# Nanobody design against an HTH hxlR-type domain-containing protein from Bacillales

Target sequence: MALSRKKPCEELSKLEKILISIDGRYTPLLILALEKNHRFSDLLRRLPEANKQSLSTALKQLIKYEIVFKDVIKESAPQHIEYGLTEKGKRVRGVLLQMSEIL

Starting nanobody (VHH), numbered sequentially along the chain: DVQLVESGGGLVQPGGSLRLSCAYSGSTSGLFRMDWYRQAPGKERELVAGINFSDDPAADSTNYADSVKGRFTISRDSAKNTVYLQMNSLKPEDTAVYYCNARLHRGARVYEYWGQGTQVTVSS

Predicted complex (target, then binder):
């Protein structure tokens, strides 16, 4: 229907947006690993196949899309920085957990 | 905007106990962590105890400065919008102004709010 000039239906557009926000090998795995707030080093241990650069890139993406927040509790040594899920992030995690149950 | 009101400070003898309260109000959506800090005269403000809020309060996680572990307990009552610091076995070195701190997120941004502080003096 070329004359129906609405974009793809709203459900498909929303799905595309969420898939873009979690695009990449480690972004959905990070969301699953954030059942509570964690330090970067905790996340590295939980995802042993990832390196620091890959995890940092994935965290920056998730922060950009407002799925993750970064909490700087103490910036000076010894640093205390934690990452956590926003309310949107918690909802995405719930869906990802359901997806993992399919397998 | 978040308002924090501390109470429960005062003068106490060494070995005594106090319970500090921090009532929080206002736009508290996204509140995920509250801390107690203290600042003694001539010293830097230091973190004393913190509590990360979980959806299930039984799953809250807490952390403490080494100098207060085993003596102080942080807790919350979400029905009263209040965080507590139970301080037992108080020592003169615990004398300080105690500040409540709240952290909340709006999307990915973290905001921090402070109370006015409450004086705790441990002296005979």
């Amino acid at each position: 229907m070329a004359l129906s000039r609405k974009k793809p239906c709203e459900e498909l557009s929303k799905l595309e947006k969420i898939l873009i926000s979690i695009d990449g090998r480690y972004t959905p795995l990070l969301i699953l690993a954030l059942e509570k707030n964690h330090r970067f080093s905790d996340l590295l241990r939980r995802l042993p196949e990832a390196n620091k650069q890959s995890l940092s890139t994935a965290l920056k993406q998730l922060i950009k899309y407002e799925i993750v927040f970064k909490d700087v509790i103490k910036e000076s040594a010894p640093q205390h920085i934690e990452y956590g899920l926003t309310e949107k992030g918690k909802r995405v995690r719930g869906v990802l957990l359901q997806m993992s149950e399919i397998l | 905007d978040v308002q924090l009101v501390e109470s429960g400070g005062g003068l106490v003898q060494p070995g005594g106990s106090l319970r500090l309260s921090c009532a929080y109000s206002g736009s508290t959506s996204g509140l995920f962590r509250m801390d107690w800090y203290r600042q003694a005269p001539g010293k830097e403000r230091e973190l004393v105890a913190g509590i990360n809020f979980s959806d299930d309060p039984a799953a809250d996680s807490t952390n403490y400065a080494d100098s207060v572990k085993g003596r102080f307990t942080i807790s919350r009552d979400s029905a009263k919008n209040t965080v507590y610091l139970q301080m037992n076995s108080l020592k003169p070195e615990d004398t300080a102004v105690y500040y409540c701190n709240a952290r909340l997120h709006r999307g990915a941004r973290v905001y921090e709010y402070w109370g006015q502080g409450t004086q705790v003096t441990v002296s005979s």

The structures and effects described here are computed predictions, and none has been verified by measurement.

## F32Y + A108V

The F32Y + A108V mutant's predicted affinity for the target is lower than that of the starting design, which remains the baseline. In the baseline, Phe32 in CDR1 rests against the target's strand residues Phe69 and Asp71, while Ala108 in CDR3 meets the target's Ile63 and Glu66. Both swaps add bulk at existing contacts, and the mutant has no reliable pose. Crowding is plausible, but the two effects cannot be separated.

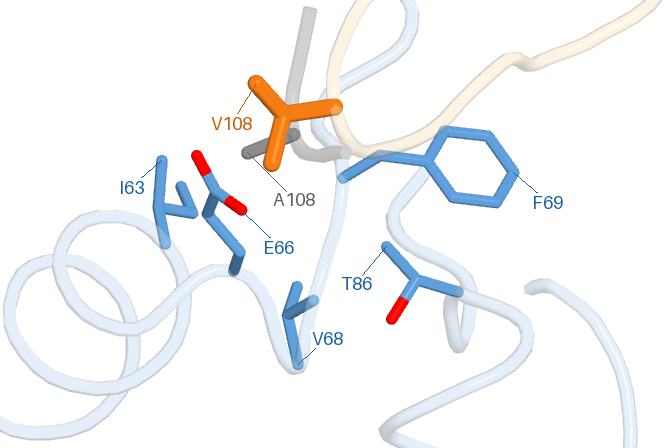
A108V near the target's Ile63, Glu66 and Phe69, with the old side chain in gray, the new one in orange and target residues in blue. These views use one predicted model apiece and draw its polar contacts as dashes; the text goes by what most predictions agree on, which may be fewer bonds.

## A108G

Under A108G, the binder's computed affinity drops sharply. Glycine removes the methyl group that lies against the target's Ile63 and Glu66, and the model can no longer place the binder with confidence. Even this small side chain seems to matter, either by filling space or by keeping CDR3 less flexible.

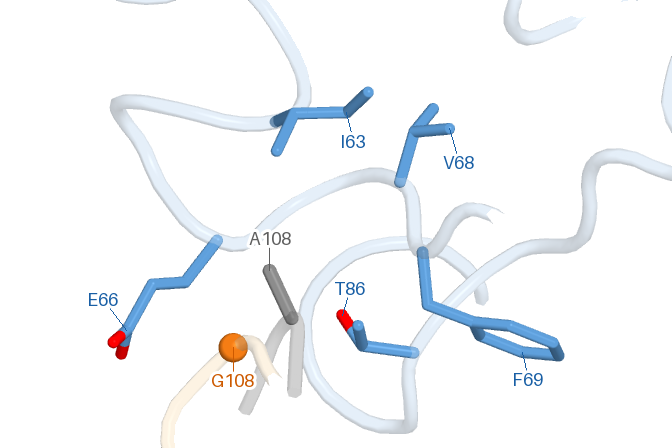
A108G overlaid on the baseline pose, near the target's Ile63, Glu66 and Phe69.

## R33N + V110R

Per the model, R33N + V110R probably lowers affinity by a wide margin. In the baseline, Arg33 in CDR1 leans on the target's Ile73, and Val110 in CDR3 on the target's Phe69. One swap shortens a side chain and removes its charge, while the other puts a long, charged group at a hydrophobic contact. No dependable pose emerges, and either swap could be responsible.

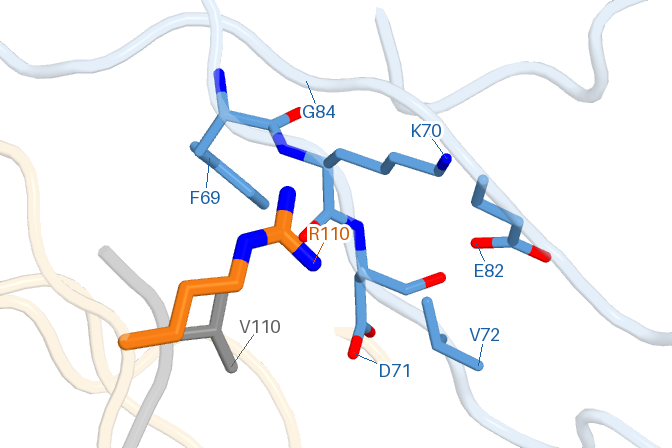
V110R overlaid on the baseline pose, near the target's Phe69, Lys70 and Asp71.

## S54G

The predicted outcome for S54G is a gain of affinity, and this mutant becomes the baseline. Position 54, in the binder's CDR2, makes no lasting contact with the target as either serine or glycine, so contacts do not explain the gain. Glycine may let the loop adopt a more comfortable backbone shape.

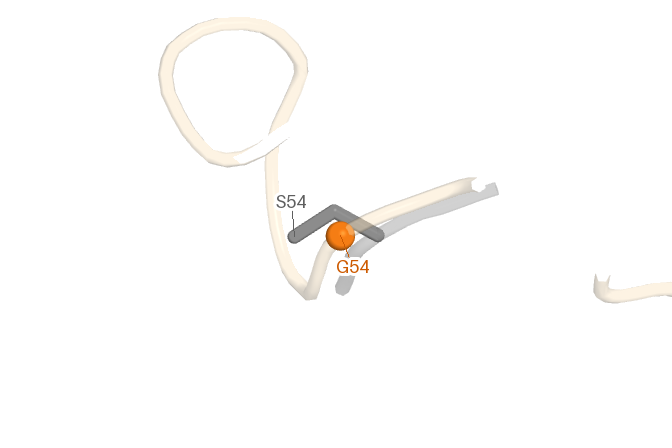
S54G, with no target residue close enough to be drawn.

## F32H

Where F32H is made, the binder's modelled affinity climbs, and the swap joins S54G in the baseline. His32 keeps the packing that phenylalanine had against the target's Phe69 and Asp71, and adds a hydrogen bond to Asp71. Histidine probably suits this mixed surface because it offers a flat ring to the aromatic neighbor and a ring NH to the carboxylate.

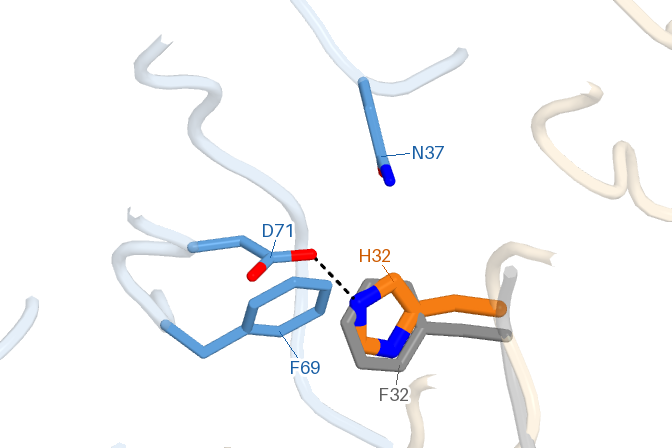
F32H beside the target's Asn37, Phe69 and Asp71.

## H32Y + A108G

The H32Y + A108G mutant's predicted affinity is far below the baseline's. It replaces the histidine that bonds to the target's Asp71 and strips away the methyl group facing the target's Ile63 and Glu66. Its pose is uncertain. A108G was already damaging alone, so this mutant says little about tyrosine itself.

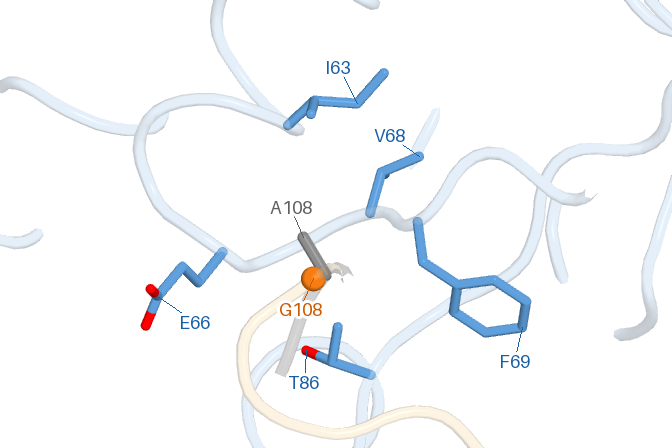
A108G near the target's Ile63, Glu66 and Phe69.

## G107N + A108M

Under G107N + A108M, computed affinity falls steeply. Gly107 in CDR3 only grazes the target's Glu66, Phe69 and Thr86, and Asn107 finds no consistent partner here. Met108 still meets the target's Glu66 but loses alanine's contact with the helix residue Ile63.

CDR2 contacts change too. The binder's Asp55 loses its salt bridge to the target's Lys90, while the target's Lys36 gains a backbone hydrogen bond from the binder's Ala59 and packing from its Ser61. This suggests that the larger side chains shift the whole binder, though this mutant alone cannot show which one does so.

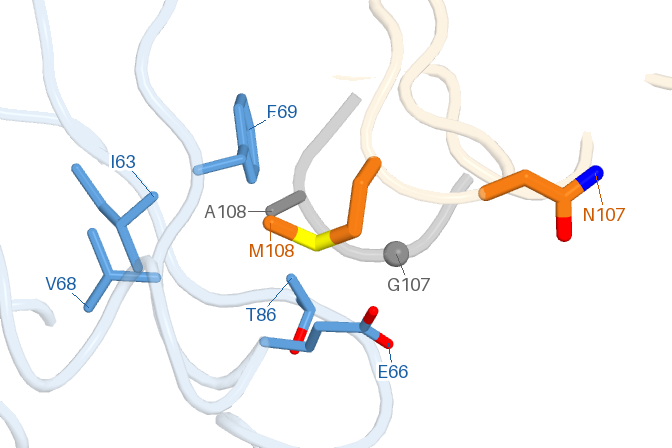
G107N + A108M near the target's Ile63, Glu66, Phe69 and Thr86.

## R33G

Per the model, R33G probably causes a large loss of affinity. In the current baseline, Arg33 both lies against the target's Ile73 and forms a salt bridge with the target's Glu82. Arginine fits these strand residues well, with a hydrocarbon stem for the isoleucine and a positive tip for the glutamate. Glycine offers neither, and the model finds no convincing pose.

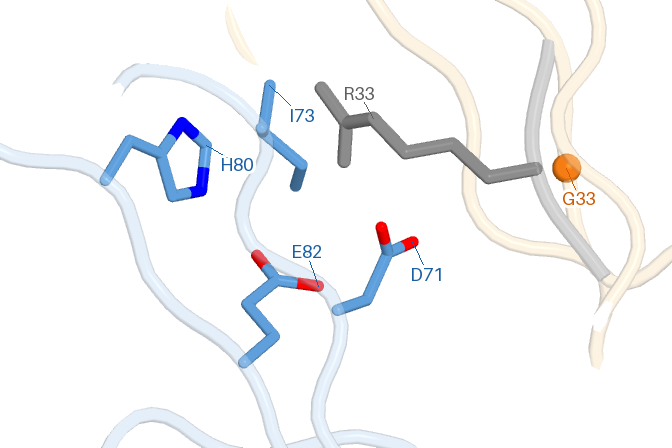
R33G overlaid on the baseline pose, near the target's Asp71, Ile73 and Glu82.

## R33P

The predicted outcome for R33P is a large loss of affinity. Proline has some hydrophobic surface, but lacks the reach and charge that Arg33 brings to the target's Ile73 and Glu82. It may also distort the CDR1 backbone next to His32. The binder's placement is again unreliable.

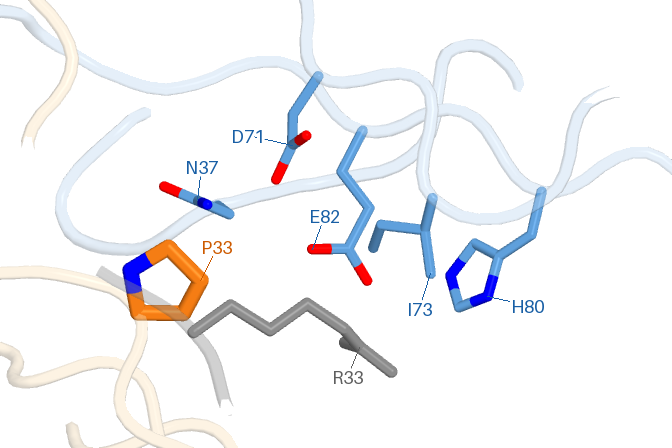
R33P near the target's Asp71, Ile73, His80 and Glu82.

## R33Y

Where R33Y is made, modelled affinity slips a long way, and no trustworthy pose remains. Tyrosine is large enough that it might cover the target's Ile73, but it cannot form a salt bridge with the target's Glu82. With glycine and proline also faring badly, the likely lesson is that the binder needs length and positive charge together here.

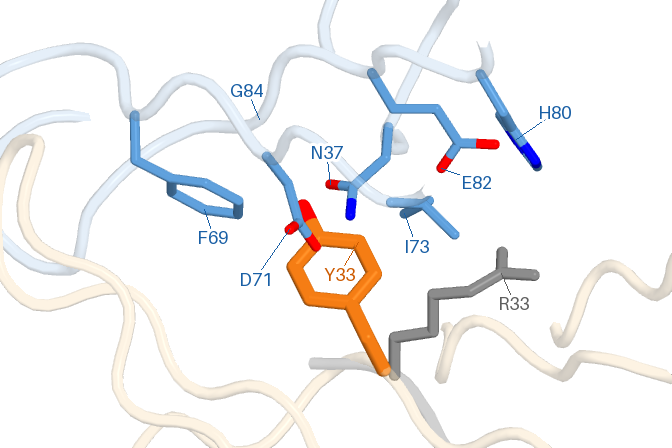
R33Y overlaid on the baseline pose, near the target's Ile73, His80 and Glu82.

## H32Y

The H32Y mutant's predicted affinity is much lower than the baseline's. With no accompanying swap, tyrosine is enough to leave the pose unresolved. Its hydroxyl could in principle bond to the target's Asp71, as histidine does, but sits farther from the backbone. Since phenylalanine also packs against the target's Phe69 and Asp71, the site seems to accept a ring but not tyrosine's extra length.

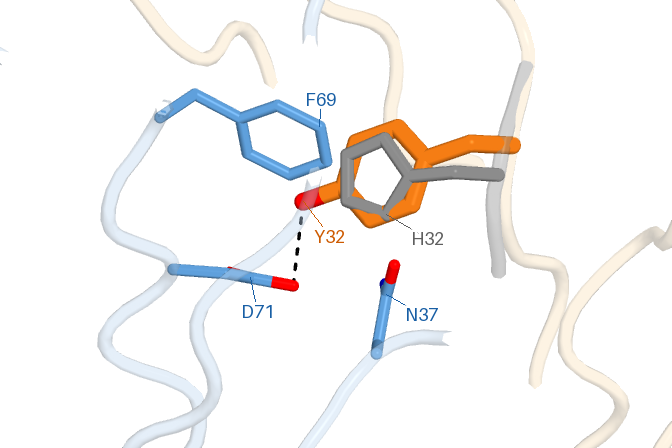
H32Y beside the target's Asn37, Phe69 and Asp71.

## R103D

Under R103D, computed affinity moves sharply downward. Arg103 in CDR3 grips a target strand, lying along Asp71 and Ile73, pairing with the charge of Asp71 and hydrogen bonding to the backbone of Val72. Aspartate is probably too short to do this, and it brings a negative charge toward Asp71. The model cannot settle on a pose.

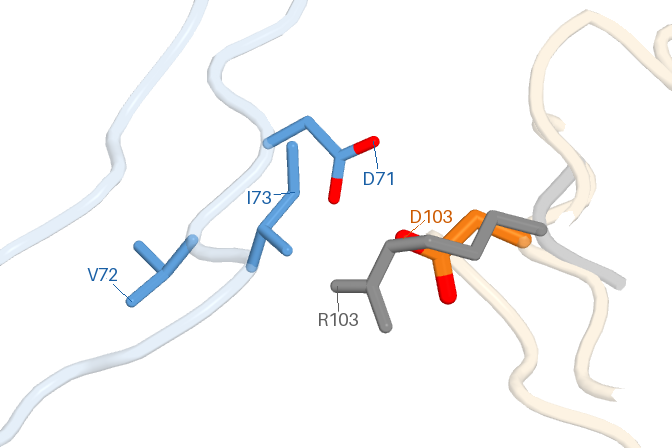
R103D overlaid on the baseline pose, near the target's Asp71, Val72 and Ile73.

## G107N

Per the model, G107N probably leaves affinity about where it was, so the baseline keeps glycine. Asn107 rests against the target's loop residue Glu66, which glycine only brushed, but the contact brings no evident benefit. Because this swap is tolerated alone, methionine at position 108 is the likelier cause of the loss predicted for G107N + A108M.

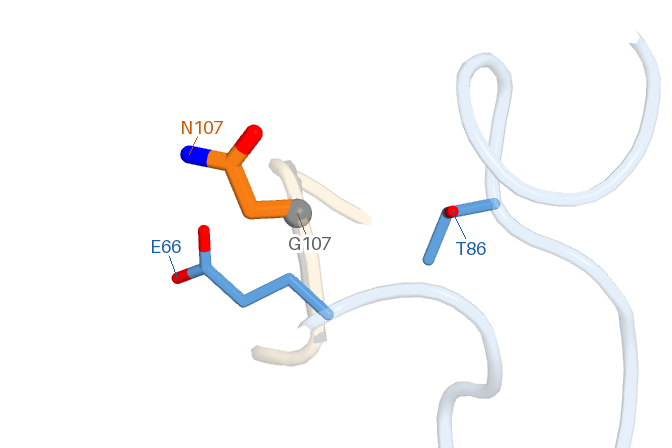
G107N near the target's Glu66 and Thr86.

## G107D

The predicted outcome for G107D is a loss of affinity. Asp107 touches the target's Glu66 as asparagine does, but now two negative charges sit close together. Aspartate and asparagine are nearly the same size, so repulsion is the most likely explanation.

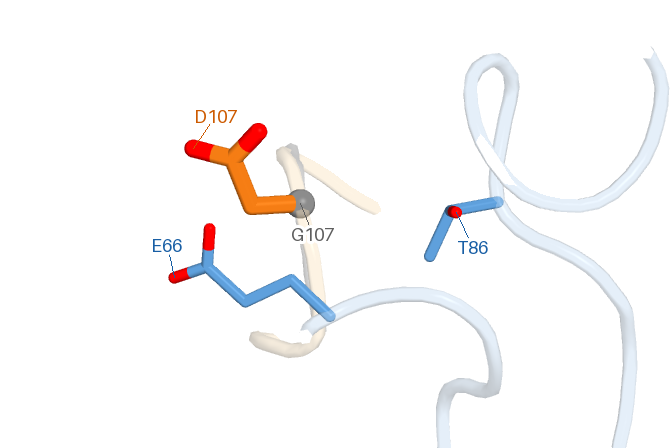
G107D near the target's Glu66 and Thr86.

## N52T + A59S

Where N52T + A59S is made, the binder's expected affinity climbs, and both CDR2 swaps enter the baseline. Thr52 keeps asparagine's hydrogen bond to the target's Glu82 and adds packing against the target's Asn37 and Glu82. Ser59 just brushes the target's Lys36, where alanine had no regular contact.

The gain comes even though the binder's Asp55 loses its salt bridge to the target's Lys90, and its His105 loses contact with the target's Thr86. Threonine's pairing of a hydroxyl with a methyl group is a plausible reason, but neither swap is tested alone.

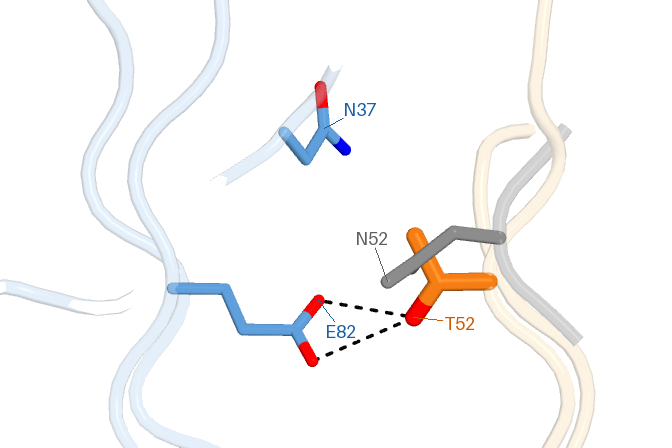
N52T beside the target's Asn37 and Glu82.

## R103K + V110H

The R103K + V110H mutant's predicted affinity is far lower than the baseline's, and its pose is poorly defined. Lysine keeps the positive charge but lacks arginine's broad guanidinium group, which can engage the target's Asp71 and the Val72 backbone at once. Histidine puts a larger, more polar ring where Val110 now nestles against the target's Phe69 and Asp71. Either swap, or both, could account for the result.

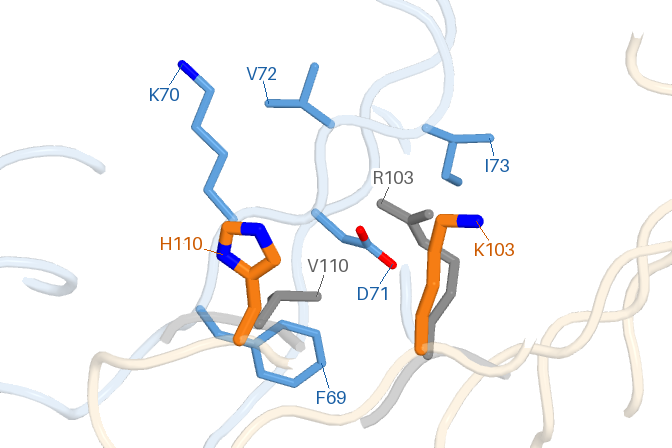
R103K + V110H overlaid on the baseline pose, near the target's Phe69, Asp71, Val72 and Ile73.

## Final design

The best design overall carries F32H + N52T + S54G + A59S. It is predicted to bind far better than the starting nanobody, and its interface is modelled with confidence.

Final sequence: DVQLVESGGGLVQPGGSLRLSCAYSGSTSGLHRMDWYRQAPGKERELVAGITFGDDPASDSTNYADSVKGRFTISRDSAKNTVYLQMNSLKPEDTAVYYCNARLHRGARVYEYWGQGTQVTVSS

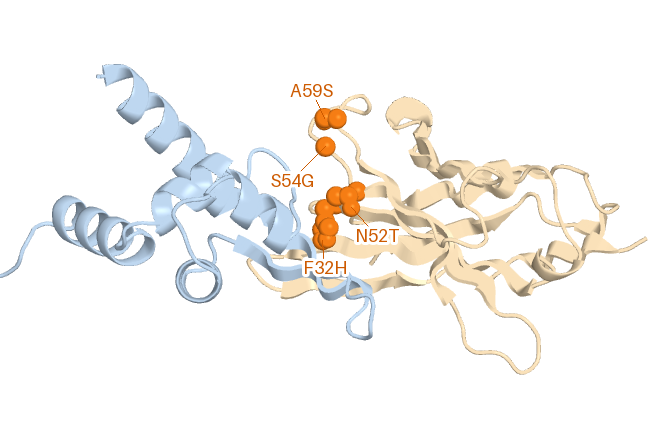
The whole final complex, with the target in pale blue, the binder in pale orange and side chains that differ from the start as orange spheres.

## What this target wants from a binder

The predictions favor a binder that covers the target's strand residues Phe69, Asp71, Ile73 and Glu82, combining packing with polar partners for the acidic side chains. The binder's Arg33 and Arg103 appear central, each laying a long side chain against Ile73 while forming a salt bridge, to Glu82 and Asp71 respectively. At binder position 32, the preference is for a compact ring that can hydrogen bond to Asp71, with histidine ahead of phenylalanine.

Around this core, the binder's His105 and Val110 cover the target's Phe69, its Ala108 meets the target's Glu66, and its framework Asn63 touches the target's His80. Position 108 seems to need a side chain, but a small one. In CDR2, the model favors Gly54 and the pair of Thr52 and Ser59, with threonine bonding to the target's Glu82. The salt bridge to the target's Lys90 appears dispensable.

The predictions argue against replacing either arginine, against tyrosine at binder position 32, against glycine and probably methionine at 108, and against a negative charge at 107, beside the target's Glu66. Larger, more polar residues at binder position 110 are also suspect, though they appear only alongside other swaps.